# Mutating a minibinder against EutQ

The target is the ethanolamine utilization protein EutQ from Alphaproteobacteria.

Target sequence: MTKTTPARVVPFDQLDFAPRFDYGHMAKVTEVIGGGDGSLLGTGFGRFENAEIPWTVKYDEVLLVLEGEVTVRTAEGDLTAAPRDCIWLPNGTELTYIAESALVFYAIQPTNWAEE

Starting minibinder: SELDRKERVLKKVQKAYEKNYEAYKTSTDVKDLKKLQSEVGVYIYKSKANMKYLKENLDDKRARRILKKYEKILKKNEKLLKKVKKKIKKAEQ

Predicted structure:
């Protein structure tokens, strides 16, 4: 059982981006808060580089675009977001992440989706 | 236990592989193949995420055994993903 870590600042400049488990050449991620902190909420940053990543979200997700432009392609159309826009992606959404170069903050719930 | 959880996920990944391989053999529609591509990708992700914990616990013999099984199914899913991508390219010609 993971104890809840105390309230703190997580400085961006101290975070290390690592290749996303799949499509690591197109996306790097770094966690801010997640299961290791005793949290049900999972958060982090993602960097896209020449990305075209098919995916199905298994969680509720909000993406905040910080740099560049992100398109989420769905069966019902393209959702394109610029810096300071948010994209809402409910559990079950089938999509493709498309971005030339972008930085996003993501929030997902539940954070432990891959462990179930 | 945590290893019990990793083993339960492994069984789900293995079962999903069998289902997805059968879907690969019978699917011809591009929309269905792209959905299959996404699903196989999710199980590759799940495998790697759970393997991270196992790789951090290599002093445990059970963890090493489970990790070897994950490595096997990961290779199978990676090969399946390549096959699905090739079938999509053919269908889109």

All structures and binding effects here are computed estimates, not measurements.

## Trial 1: R5N+K46W

The starting design is the first template, the best design so far. Its R5, on helix 1, rests against target E115, while K46, on helix 2, contacts target W113 and A114 and hydrogen-bonds to the E116 backbone. Predicted binding is sharply reduced, with no reliable placement of the binder. Either mutation could be responsible.

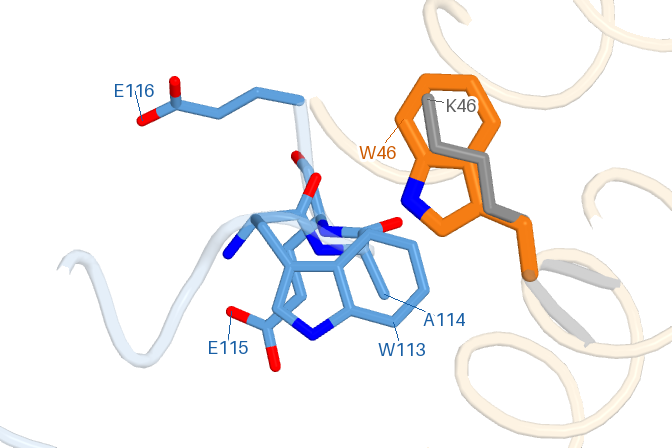
K46W overlaid on the template's pose near W113, A114 and E116, with the old side chain gray, the new one orange and target residues blue. Here and below, any dashes link polar atoms that lie close in one sampled model; a bond that most other predictions lack is treated as absent in the text.

## Trial 2: S38N+V42Y

On helix 2, S38 hydrogen-bonds to target W55 and T56, and V42 lies against target W55 and K58. The variant underperforms badly in silico. No convincing complex emerges; both replacements are larger, so crowding is plausible.

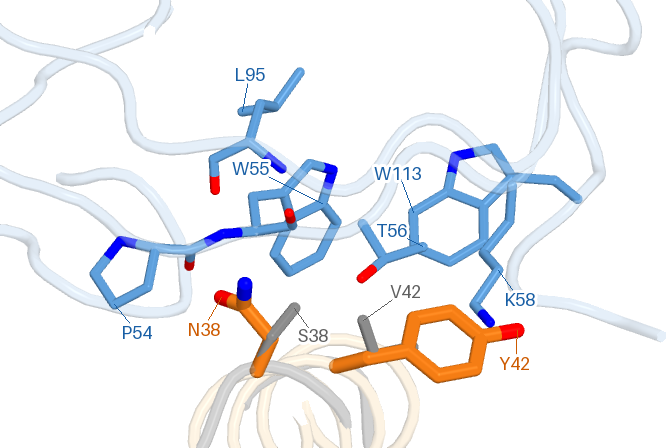
S38N+V42Y overlaid on the template's pose near target W55, T56 and K58.

## Trial 3: E39M

Binder E39 forms a salt bridge with target K58. With methionine, predicted affinity is far lower. The binder's position becomes uncertain, perhaps because this pose relies on the charge pair.

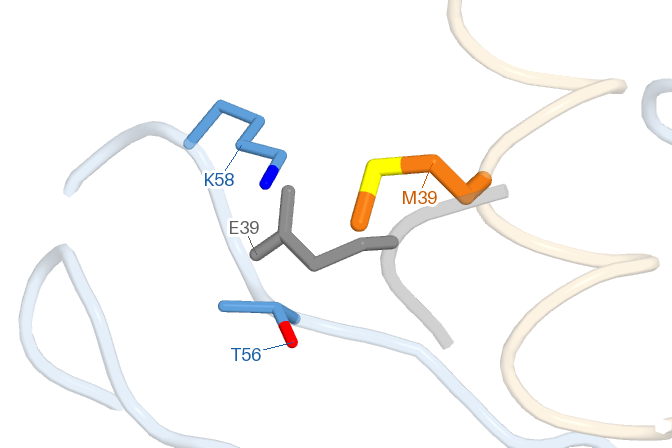
E39M beside target T56 and K58.

## Trial 4: S38D+V42F

The small binder residues S38 and V42, both touching target W55, become an acid and an aromatic. The modelled interface deteriorates severely, leaving no dependable pose. Added bulk may again be the problem, though the two mutations cannot be separated.

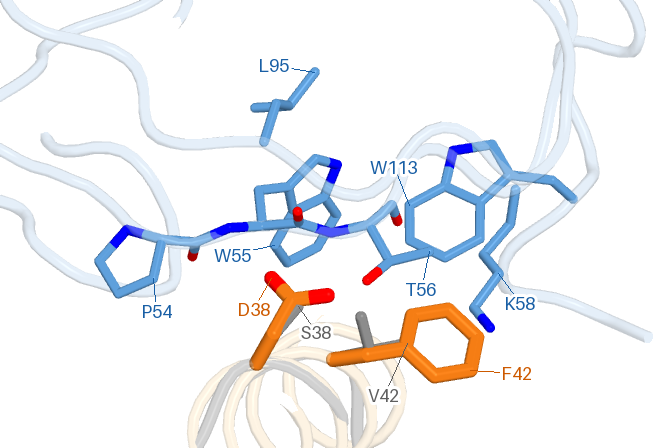
S38D+V42F overlaid on the template's pose near target W55, T56 and K58.

## Trial 5: V42L

Binder V42, against target W55 and K58, grows by one carbon. This is a much poorer predicted binder. With no trustworthy pose, the cause is unclear, but this template may leave little room there.

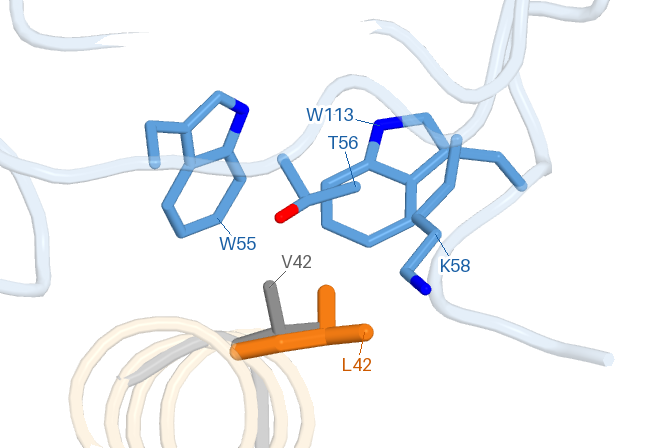
V42L overlaid on the template's pose near target W55, K58 and W113.

## Trial 6: A49G

The methyl group of binder A49 touches target F21. Without it, predicted binding falls steeply, and no clear docking position remains. Glycine offers no side chain for packing and may also loosen helix 2.

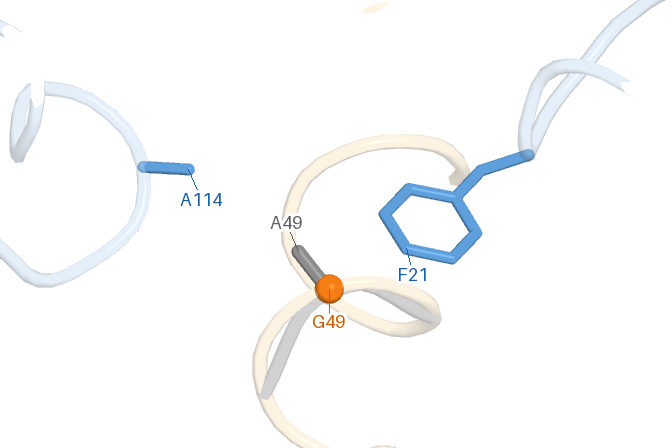
A49G overlaid on the template's pose near target F21 and A114.

## Trial 7: I44S+L81N

Binder I44 grazes target D22, and L81, on helix 3, grazes target Y23. The variant underperforms in silico. S44 has no lasting target contact, and N81 only brushes D22. Binder K6 gains a salt bridge to target E115, but R5, V9 and K35 lose packing. Removing two hydrophobic side chains may disturb how the helices sit together.

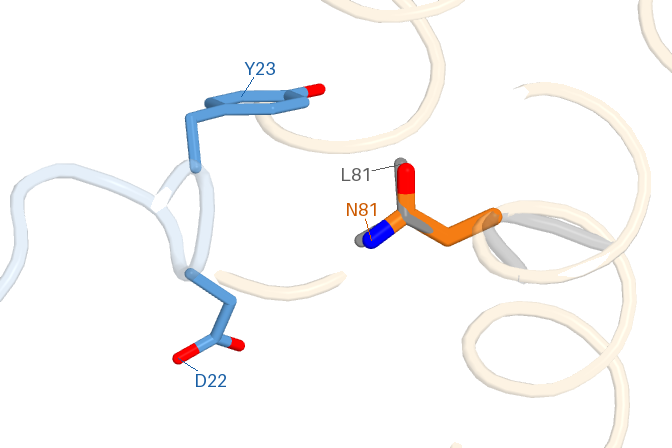
L81N near target D22 and Y23, with the template overlaid on the new pose.

## Trial 8: A49E

Binder A49, next to target F21, becomes a longer, charged residue. Predicted affinity is lower. E49 touches target A114 instead, binder K48 loses its hydrogen bond to the F21 backbone, and binder E78 ends up near the like-charged target D22. A carboxylate probably suits these nonpolar neighbours poorly.

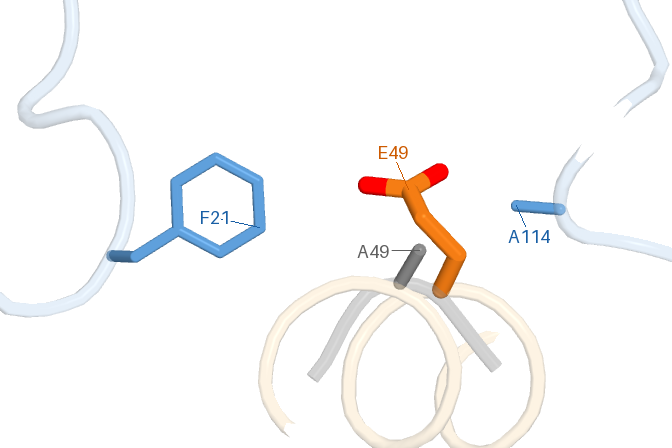
A49E beside target F21 and A114.

## Trial 9: K31Y+G41N

On helix 2, K31 has no consistent target contact, and G41 only skims target D22 and W55. The modelled interface improves, and this variant becomes the template.

Y31 lies against target P54 and hydrogen-bonds to T96, while N41 contacts target F21 and hydrogen-bonds to D22. Binder Q37 and S38 gain hydrogen bonds to target D22 and Y23 respectively, although R5, V9 and K35 lose packing. Both mutations give an underused position packing and a polar partner, which likely helps, but neither can be credited alone.

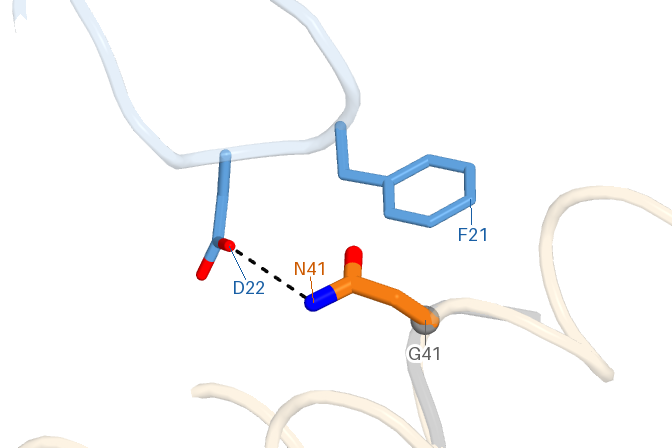
G41N near target F21 and D22, with the previous template overlaid on the new pose.

## Trial 10: Q37E

In the new template, binder Q37 hydrogen-bonds to target D22. Glutamate gives a poorer predicted binder. E37 merely brushes target P54, and the Y31–P54 and N41–F21 binder–target contacts disappear. Replacing an amide donor with a negative charge probably repels D22 and shifts the helix.

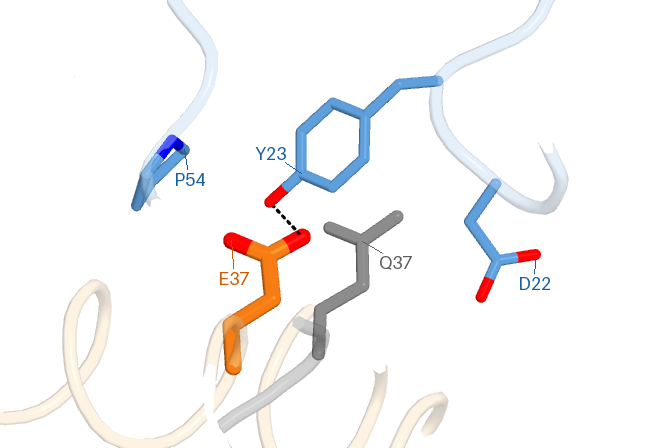
Q37E near target D22, Y23 and P54.

## Trial 11: K46Y

Binder K46 contacts target A114 and hydrogen-bonds to the E116 backbone. With tyrosine, predicted binding is drastically reduced. The complex has no credible pose, suggesting that a rigid ring cannot replace a flexible, positive side chain beside the target's acidic end.

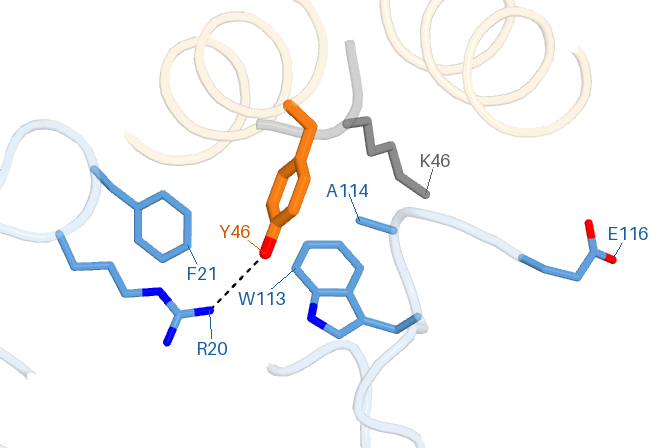
K46Y near target W113, A114 and E116.

## Trial 12: K46R

The same lysine, touching target A114 and E116, becomes arginine. Predicted binding is essentially unchanged, so the template keeps K46. R46 retains both contacts, reaches target W113 and adds a hydrogen bond to the A114 backbone. These extras bring no clear gain; a long, positive hydrogen-bond donor seems sufficient.

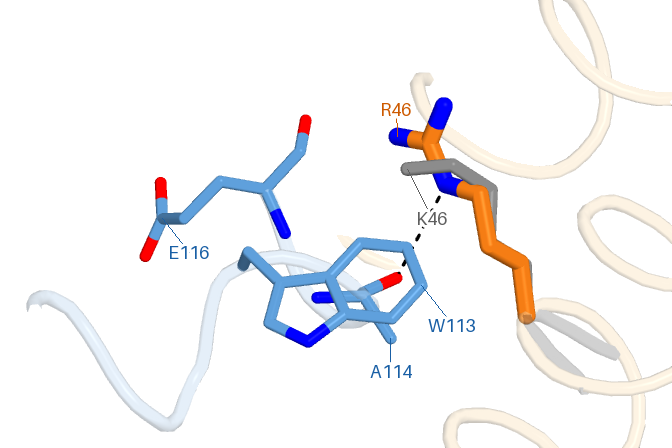
R46, from K46R, beside target W113, A114 and E116.

## Trial 13: K46F

Phenylalanine replaces binder K46, the donor to the target E116 backbone. The modelled interface deteriorates greatly and cannot be placed reliably. As with the other aromatics here, lost charge and added bulk are likely causes.

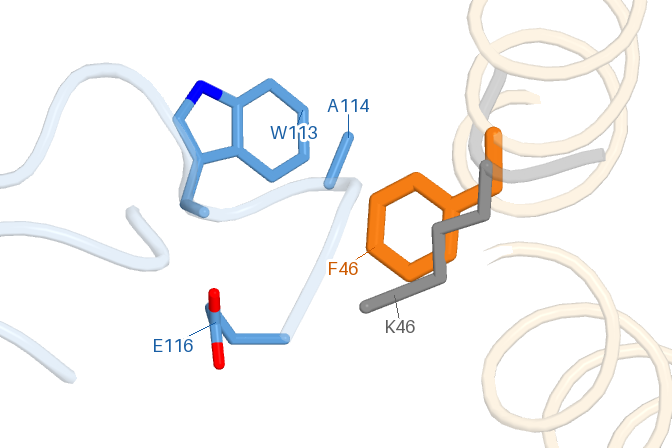
K46F near target W113, A114 and E116.

## Trial 14: E39A

Binder E39 still pairs with target K58. Alanine makes predicted affinity much lower, with no settled pose. Long and short neutral replacements have now both failed, which points to the charge mattering in these templates.

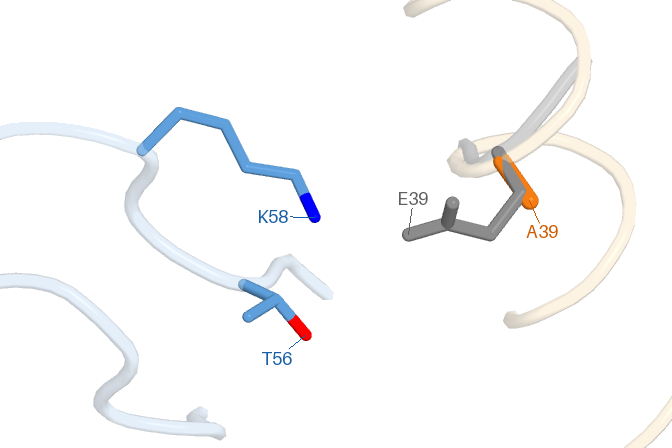
E39A beside target T56 and K58.

## Trial 15: A49V

Binder A49 now makes only glancing contact with target A114 and E115. The valine variant outperforms the template in silico and replaces it. V49 packs against both residues. A slightly larger nonpolar group apparently fills space here without the charge of glutamate.

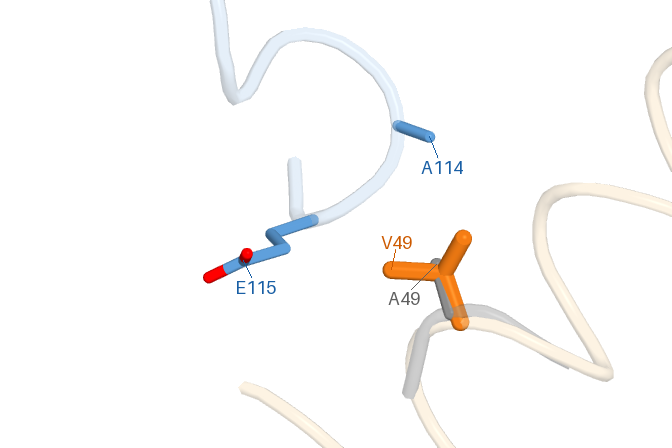
A49V beside target A114 and E115.

## Trial 16: V42L

Binder V42 sits against target W55, K58 and W113, in a template now carrying K31Y+G41N+A49V. Predicted binding is improved, and leucine is kept.

L42 touches the same residues, perhaps filling the space between them better. Binder K34 gains a salt bridge to target E52, while the S38–Y23 hydrogen bond and E39–K58 salt bridge are lost, so that charge pair is not needed in every pose. The same mutation fared very poorly in trial 5. The intervening mutations may have made room, though the contacts do not establish this.

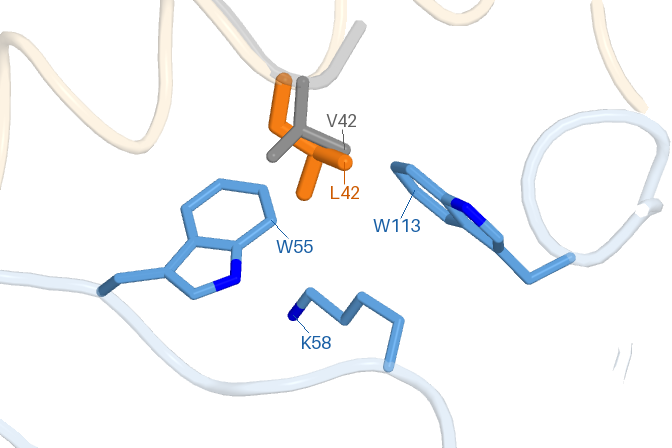
V42L beside target W55, K58 and W113.

## The final design

The best design carries K31Y+G41N+V42L+A49V. It is a far better predicted binder than the start, with a confidently modelled interface.

Final sequence: SELDRKERVLKKVQKAYEKNYEAYKTSTDVYDLKKLQSEVNLYIYKSKVNMKYLKENLDDKRARRILKKYEKILKKNEKLLKKVKKKIKKAEQ

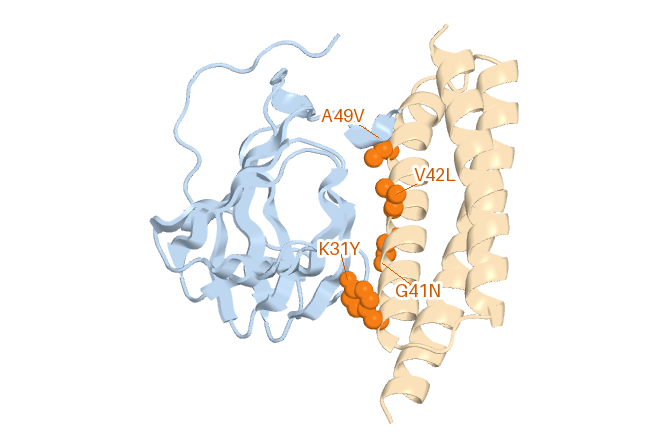
The final complex, with the target pale blue, the binder pale orange and the mutated side chains as orange spheres.

## What this target wants

The predictions favor an interface carried by binder helix 2. At its centre, L42 and Y45 meet target W113, with L42 also against W55 and Y45 against F21. Position 42 suits an aliphatic residue whose best size depends on its surroundings. Position 49 prefers a compact hydrophobe such as valine, facing target A114.

Around this core, the predictions favor neutral amides at binder positions 37 and 41 for target D22, and lysine or arginine at 46 for the E116 backbone. Tyrosine at 31, tested only together with N41, reaches target P54 and T96. In the final model, binder K34 and K85 pair with target E52 and D22, and binder N50 hydrogen-bonds to the A114 backbone.

The predictions disfavor aromatics at binder position 46, glutamate at 37 or 49, and glycine at 49. E39 is safest retained, even though its salt bridge is absent from the final model. Enlarging 38 while making 42 aromatic, or making 44 and 81 polar, is also unfavorable, although these were tested only as pairs.